Engineer: This site poses a mixed problem: a greasy groove between helices, ringed by lysines and arginines. A binder has to bury oily side chains in the groove and still answer the positive charge around it. The target is the bacterial large ribosomal subunit protein uL13, and the binder is a 93-residue helical minibinder.

Target, uL13: MNSKLVQPSYTAKKEDIKREWFLIDAKDYTLGRLASRIAKILQGKHKPTYTPYIDSGDFVVVVNAEKIKLSKDKKENKIYRRYSGYPGGLKEISFEQMQSKHPERIIQLAVKGMMPKTILAKHMMKKLKVYVGPDHPHQAQNPKEIKIENI

Starting binder: DEIEELYEEIIKVKDAFIDIIFEKYGKNIDDEIYDWIYSIMENGLYNFNTLLATMLLILFKLEEQGVDADELFSAFGKLLSLIEKYEEVEEEQ

Predicted starting complex, target first:
């Protein structure tokens, strides 16, 4: 019997990849926190087997996309207002219009912005599934519900 | 100390976002995008929600025009991360 030398074999690496499905409810998170954790999962950086040139990431299903928050909005901005003095205007109305029109795209764009600018990352993005409301069509994959604090 | 460093970094990324738009997408700037940029320059830093929402509007409009805006998406992602860190430090104080 021969001992096998390690070959530069991409086939063996691909055969070792096992993908999980995760479910995240967007309603409890800010956009930046949610997107950073999703990007980590899509890239496989949450796994000890992470390898930067192979897509070892998992699928992520996001529900209630319309309930995402942009930031915590802590009202700690009074110093900024005193220095500038300019009126704030209609920006929240504009966000409300965009959120009602394309709520799932907000999360998709935020995650995209935290991914590397490679062809591999564009393929990783296909594992992100974002939905308005509480339902999704991936019941057959039995996605495991998680909180992003556990990632 | 740390919170002021994060704030200055947020300003730098916001300014870089604006610079990238004019430098690389100047032909795609219509009056609506210009007005949103002007709003970021004057008002976006007074409320992080307003800054982020206005940047998203610009990104959606550029994408609707068929522009490959990967560099702008990266700047937006960096800004999101910085604002998240800023708000975490603010909570600890």
């Amino acid at each position: 019997m021969n001992s096998k030398l390690v070959q530069p074999s991409y086939t063996a690496k691909k055969e070792d990849i096992k993908r999980e499905w995760f479910l995240i409810d967007a309603k409890d998170y800010t956009l930046g926190r949610l997107a950073s954790r999703i990007a980590k999962i899509l890239q496989g950086k949450h796994k000890p087997t992470y390898t930067p040139y192979i897509d070892s990431g998992d699928f992520v299903v996001v529900v209630n996309a319309e309930k995402i928050k942009l930031s915590k909005d802590k009202k700690e901005n009074k110093i900024y207002r005193r220095y500038s003095g300019y009126p704030g205007g209609l920006k929240e109305i504009s966000f409300e219009q965009m959120q009602s029109k394309h709520p799932e795209r907000i999360i998709q764009l935020a995650v995209k912005g935290m991914m590397p600018k490679t062809i591999l990352a564009k393929h990783m993005m296909k594992k992100l599934k974002v939905y308005v409301g509480p339902d999704h069509p991936h019941q057959a994959q039995n996605p495991k519900e998680i909180k992003i604090e556990n990632i | 100390d740390e919170i002021e460093e994060l704030y200055e970094e947020i300003i730098k990324v916001k300014d870089a976002f604006i610079d990238i738009i004019f430098e690389k997408y100047g032909k795609n700037i219509d009056d609506e995008i210009y007005d949103w940029i002007y709003s970021i320059m004057e008002n976006g830093l007074y409320n992080f929600n307003t800054l982020l929402a206005t940047m998203l509007l610009i990104l959606f409009k550029l994408e609707e025009q068929g522009v490959d805006a990967d560099e702008l998406f990266s700047a937006f992602g960096k800004l999101l991360s910085l604002i998240e860190k800023y708000e975490e430090v603010e909570e600890e104080q």

Analyst: Every structure here, and every gain, loss or tie, is a computational estimate, not a measurement. In the starting model, the binder's helices 3 and 4 do most of the work. F60 and L57 sit against the target's M98, and L80 reaches the target's L31, A110 and M114. Around them, the binder's E63 pairs with the target's R105, E84 and E88 with R33, and E91 with K72.

Engineer: The first step makes three substitutions at once: L52F and T54E on helix 3, and E91L on helix 4. How does it fare?

Analyst: It is far less likely to bind, by the model, so the starting design remains the current lead. L52 rests on the target's L70, T54 grazes K91, and E91 holds a salt bridge to K72. With the trio in place, no dependable placement emerges. E91L removes a charge that faces a lysine, which may contribute, but the three changes can't be separated.

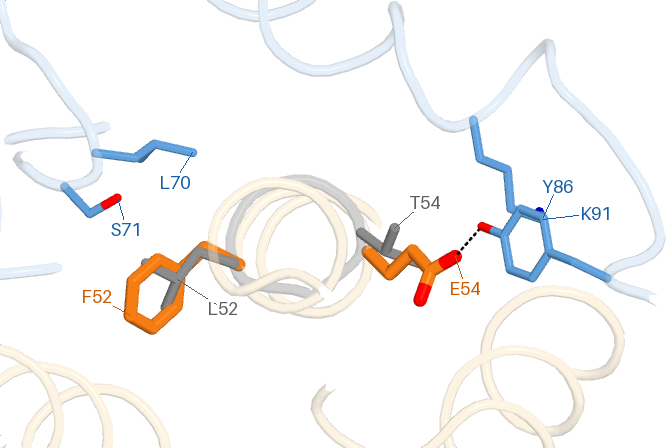
L52F and T54E, with the old side chains gray, the new ones orange and the target's residues, including L70 and K91, blue. Dashes in these pictures mark polar contacts in a single prediction; the description keeps to bonds found in a majority of the models.

Engineer: Next, a single substitution on helix 1 of that same lead: Y7M.

Analyst: The prediction hardly moves, and the lead stays as it is. Y7 lies against the target's Y80, while M7 has no lasting contact with the target. Elsewhere, the binder's F76 gains a contact with L31 and E84 one with G32. Those small gains may offset the lost one.

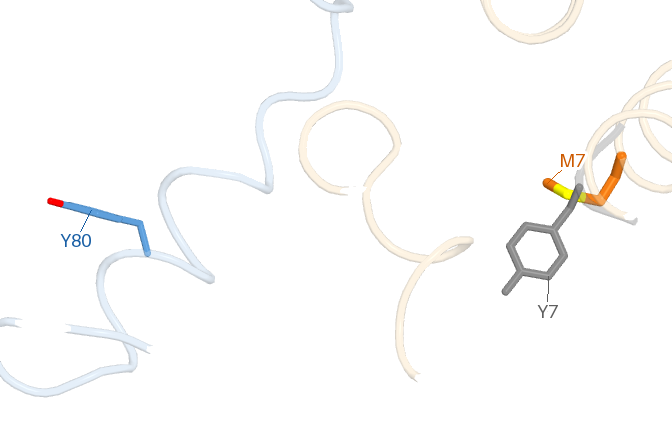
Y7M, shown beside the target's Y80.

Engineer: Now three together on the current lead: L45M on helix 2, with F73H and S74T on helix 4.

Analyst: This step is predicted to improve binding, and all three substitutions carry forward into a new lead. H73 keeps F73's contacts with the target's L109 and K112, and T74 stays as lightly placed near G113 and K117 as S74 was. At position 45, the binder's backbone now hydrogen-bonds to N77. The whole pose also shifts: Y46 meets the target's E76, L56 meets L70, and N49 adds a backbone hydrogen bond to S71. The better fit may come from that shift, but no single substitution can claim it.

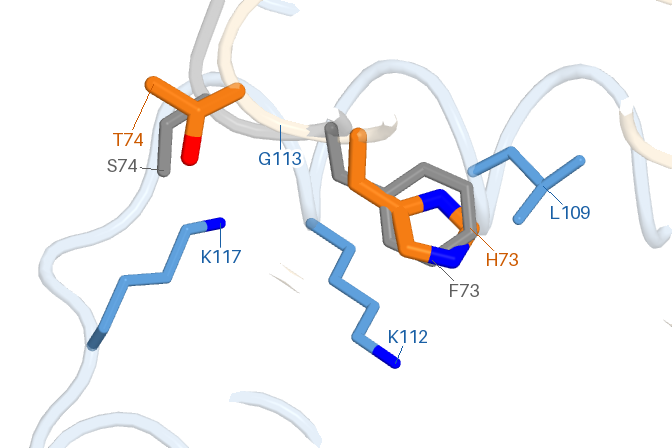
F73H and S74T, near the target's L109, K112, G113 and K117.

Engineer: On this new lead, the next step combines F48L and T54E on helix 3 with E91M on helix 4.

Analyst: The modelled interface deteriorates badly, and the lead is unchanged. Beforehand, F48 lies on the target's N77, T54 skims L90, and E91 pairs with K72. Afterwards the model finds no placement it can trust. Methionine cannot replace the negative charge opposite K72, a plausible part of the loss, though the other two changes may matter as much.

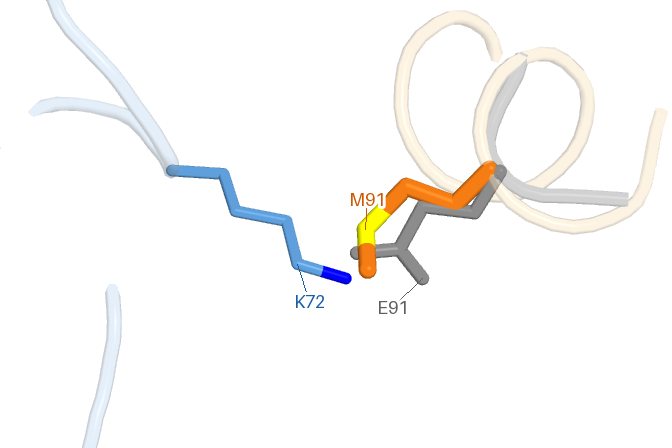
E91M, with the variant laid onto the earlier design's pose, near the target's K72.

Engineer: Another trio on the current lead: A53H and L56N on helix 3, and E87N on helix 4.

Analyst: Binding is predicted to be heavily impaired, so none of the three is kept. In the lead, A53 sits on the target's F95, L56 lies between L70 and I106, and E87 both touches K72 and hydrogen-bonds to its backbone. The variant yields no reliable pose. Two of the changes put polar side chains against oily target residues, which probably hurts, but the step doesn't show which change does the damage.

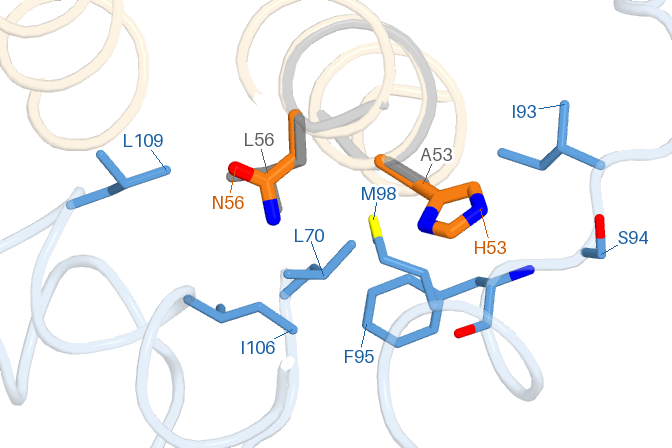
L56N and A53H, with the variant laid onto the earlier design's pose, near the target's L70, F95, M98 and I106.

Engineer: Back to helix 1 of the current lead, with one substitution: Y7R.

Analyst: The variant is more likely to bind, by the model, and R7 joins the lead. The contacts don't explain why. Y7 touches the target's I79 and Y83, whereas R7 has no lasting contact, and the model also loses Y46 against E76 and N49's backbone hydrogen bond to S71. One possibility is that a charged side chain is more at ease in water at this edge than an aromatic ring.

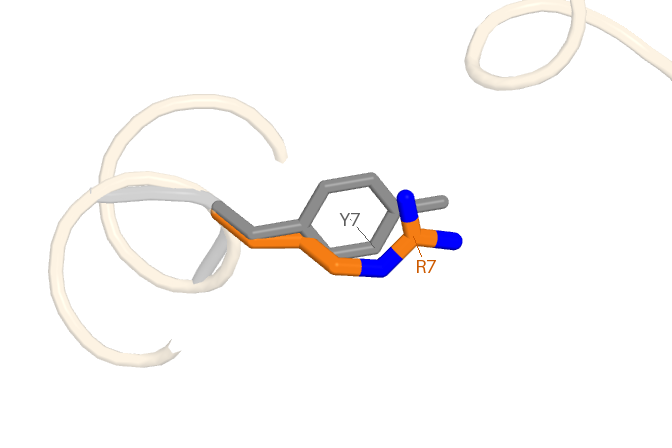
Y7R, with the old binder laid onto the new pose and no target residue close enough to be drawn.

Engineer: The next substitution is N49Y, near the start of helix 3 in the updated lead.

Analyst: It is far less likely to bind, by the model, and N49 stays. That asparagine's side chain hydrogen-bonds to the target's S71 and to the backbones of S71 and D73. With tyrosine there, no confident placement survives. The likely reason is size: a bulky ring replaces a small polar group that fits closely.

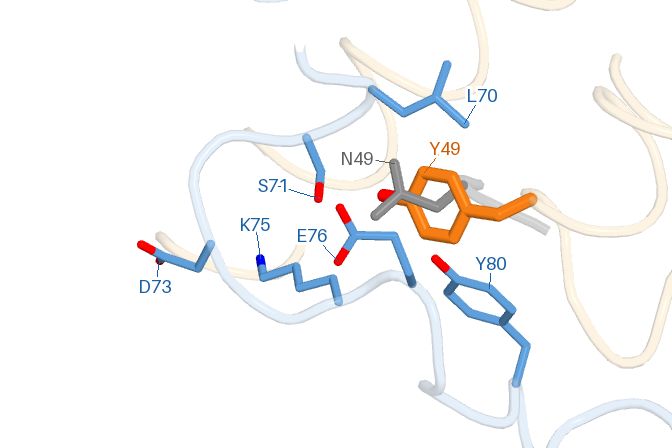
N49Y, near the target's S71, D73, K75 and Y80.

Engineer: Three more on the current lead: S39M on helix 2, N47Y in the loop after it, and L57V on helix 3.

Analyst: The modelled interface deteriorates sharply, and the lead stands. S39 and N47 have only slight contacts, with the target's Y86 and with D73 and K75 respectively, while L57 sits firmly on M98. The variant has no pose worth trusting. Valine is smaller than leucine and may fill the space by M98 less well, but the two bulkier side chains arrive in the same step, so the cause stays open.

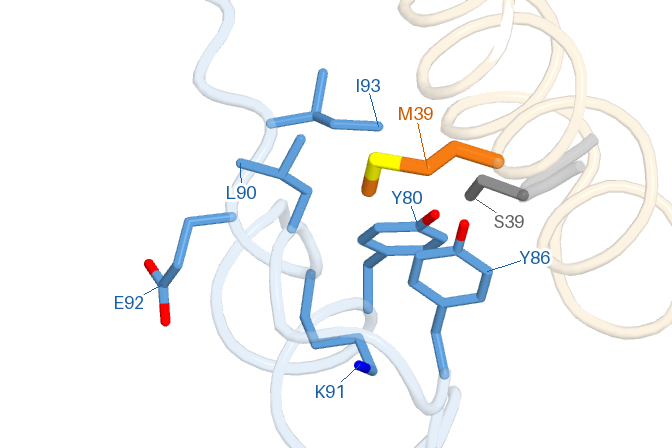
S39M, with the variant laid onto the earlier design's pose, near the target's Y80, Y86 and K91.

Engineer: What about E64G, a single substitution on helix 3 of the current lead?

Analyst: It is predicted to impair binding, and E64 remains. Neither residue has a lasting contact with the target, so the effect is probably indirect: glycine makes a helix more flexible. On helix 4, D70 swaps its contact with the target's K117 for a salt bridge to K112, and H73 loses its touch on K112.

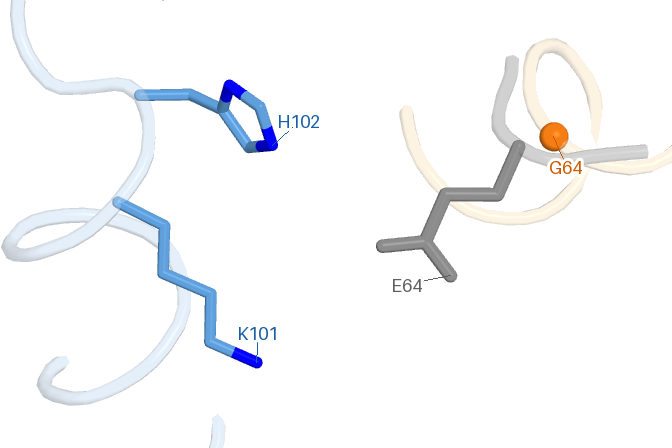
E64G, near the target's K101 and H102.

Engineer: Also on helix 3, and again on the current lead: T50V.

Analyst: This one is less likely to bind, by the model, so T50 is kept. The contacts alone would suggest otherwise. T50 only brushes the target's N77 and Y80, while V50 lies against N77 and I79. Nearby, N47 gains a hydrogen bond to the backbone of E76, and N49 gains one to N77. Losing threonine's hydroxyl in polar surroundings could cost something, but the contact picture doesn't settle it.

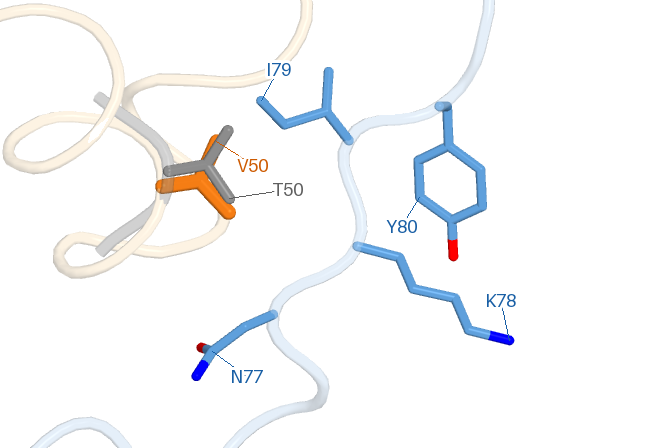
T50V, near the target's N77, I79 and Y80.

Engineer: Next, E63F, one helix 3 substitution on the same lead.

Analyst: Binding is predicted to suffer severely, and E63 stays. It forms a salt bridge with the target's R105, and with phenylalanine the model loses any dependable pose. Since this is the only change, the loss belongs to it. The simplest reading is that R105 needs a negative partner, which an oily ring can't be.

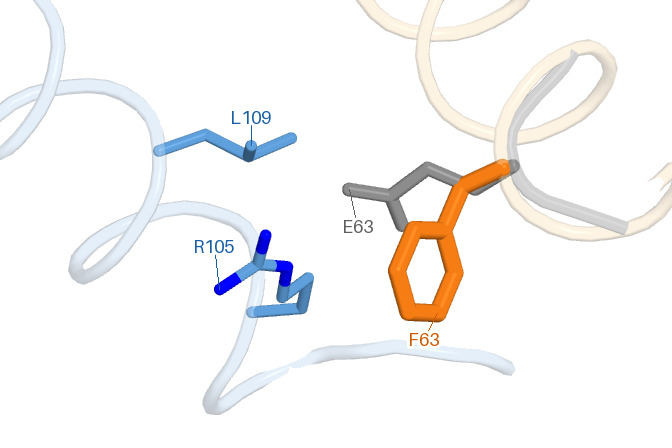
E63F, with the variant laid onto the earlier design's pose, near the target's R105 and L109.

Engineer: Position 49 again, on the current lead, now with a smaller residue: N49S.

Analyst: The outcome is a near tie, so the lead keeps N49. S49 hydrogen-bonds to the target's S71 and D73 through both its side chain and its backbone, and the binder's E88 gains a salt bridge to R33. Serine is small and polar like asparagine, which probably explains why it is tolerated where tyrosine is not.

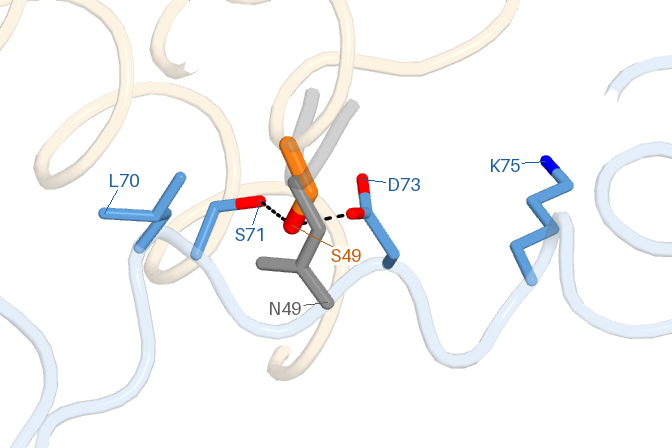
N49S, near the target's L70, S71, D73 and K75.

Engineer: On helix 4 of the current lead, the histidine at position 73 becomes isoleucine: H73I.

Analyst: The modelled interface improves, and I73 enters the lead. Both side chains lie on the target's L109 and K112, so the partners are the same and the character differs: isoleucine is fully apolar, which probably suits L109 better. Alongside, D70 trades its contact with K117 for a salt bridge to K112, while D68 gives up its own bridge to that lysine.

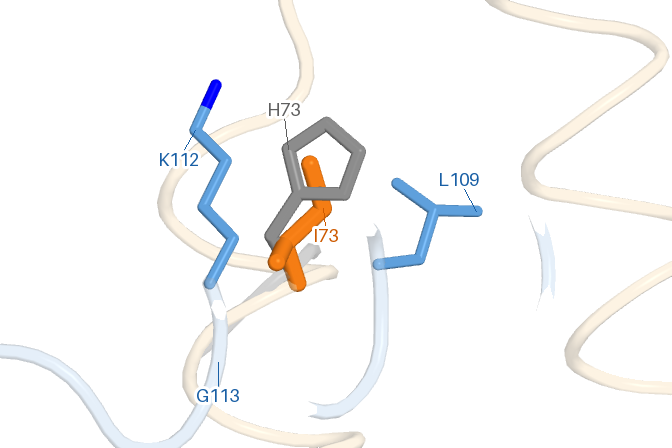
H73I, near the target's L109, K112 and G113.

Engineer: One substitution on helix 2 of the new lead: E32N.

Analyst: No real difference is predicted, and E32 stays. Neither side chain has a lasting contact with the target, which fits a position that matters little to the interface.

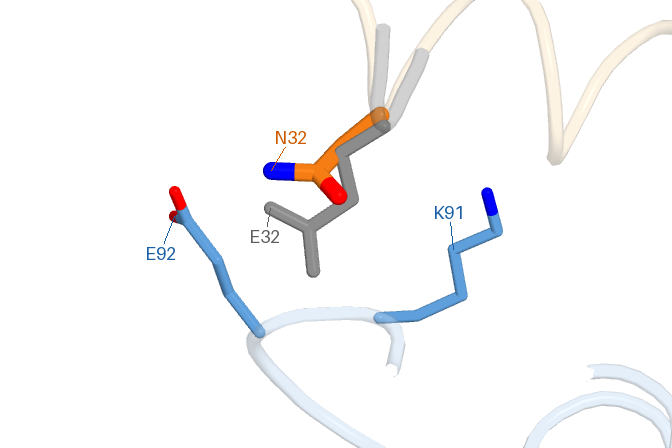
E32N, with the old binder laid onto the new pose, near the target's K91 and E92.

Engineer: And L57A, alone, on helix 3 of the current lead?

Analyst: It is far less likely to bind, by the model, and L57 is retained. Leucine covers the target's S94 and M98, whereas A57 touches G113 in a different pose. Alanine probably leaves too little oily surface to hold the original arrangement.

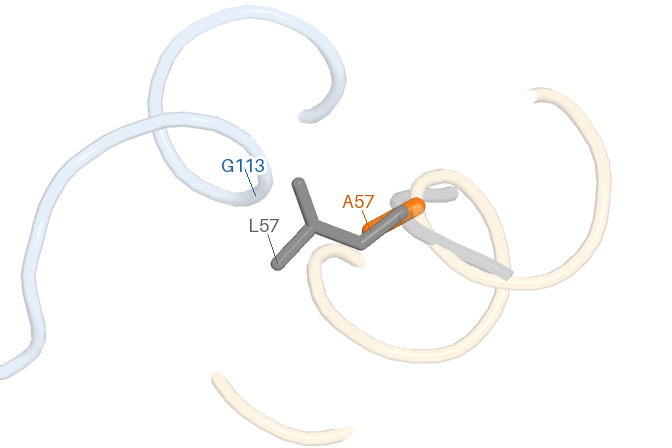
L57A, with the old binder laid onto the new pose, near the target's G113.

Engineer: That is the last step. Which design stands at the end?

Analyst: The lead carrying Y7R, L45M, S74T and isoleucine at position 73, where the start has phenylalanine. It is predicted to be far better than the starting design, with a confidently modelled interface, though whether it really binds is unknown.

Final binder: DEIEELREEIIKVKDAFIDIIFEKYGKNIDDEIYDWIYSIMENGMYNFNTLLATMLLILFKLEEQGVDADELITAFGKLLSLIEKYEEVEEEQ

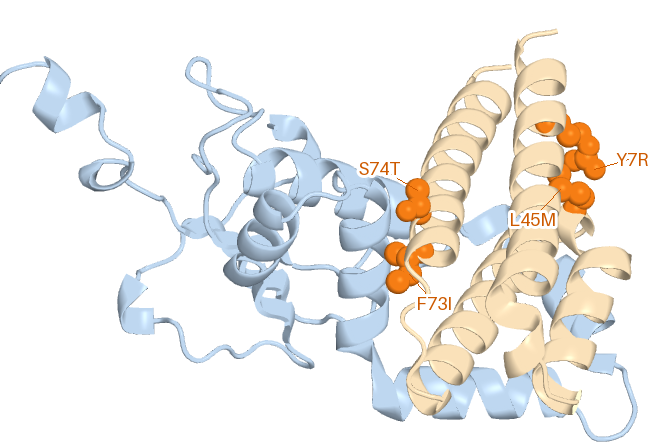
The whole final complex, with the target pale blue, the binder pale orange and the side chains that differ from the start as orange spheres.

Engineer: What does this target want from a binder?

Analyst: The predictions favor an oily core on helices 3 and 4. L57 is the best-tested part of it: alanine alone fails, and valine fails within a trio. F60, F76 and L80 line the same groove but are never changed. L52, A53 and L56 also face oily target residues, and changes there fail only in groups, so keeping them is prudent rather than proven. At position 73, isoleucine is favored over histidine; phenylalanine is never compared on its own.

Around that core, the predictions favor acids facing the target's basic residues. E63 opposite R105 has the clearest support. E84 at R33, D70 at K112, and E87 and E91 at K72 fit the same logic, but the first two are untested and the others change only in combinations.

Position 49 wants a small polar side chain, asparagine or serine, and not tyrosine. Threonine is favored over valine at 50, despite valine's extra contacts. Away from direct contact, glutamate is favored over glycine at 64 and arginine over tyrosine at 7, while 32 accepts glutamate or asparagine. The things to avoid are shrinking L57, removing the charge at E63, crowding position 49, and judging a substitution by its contact count alone.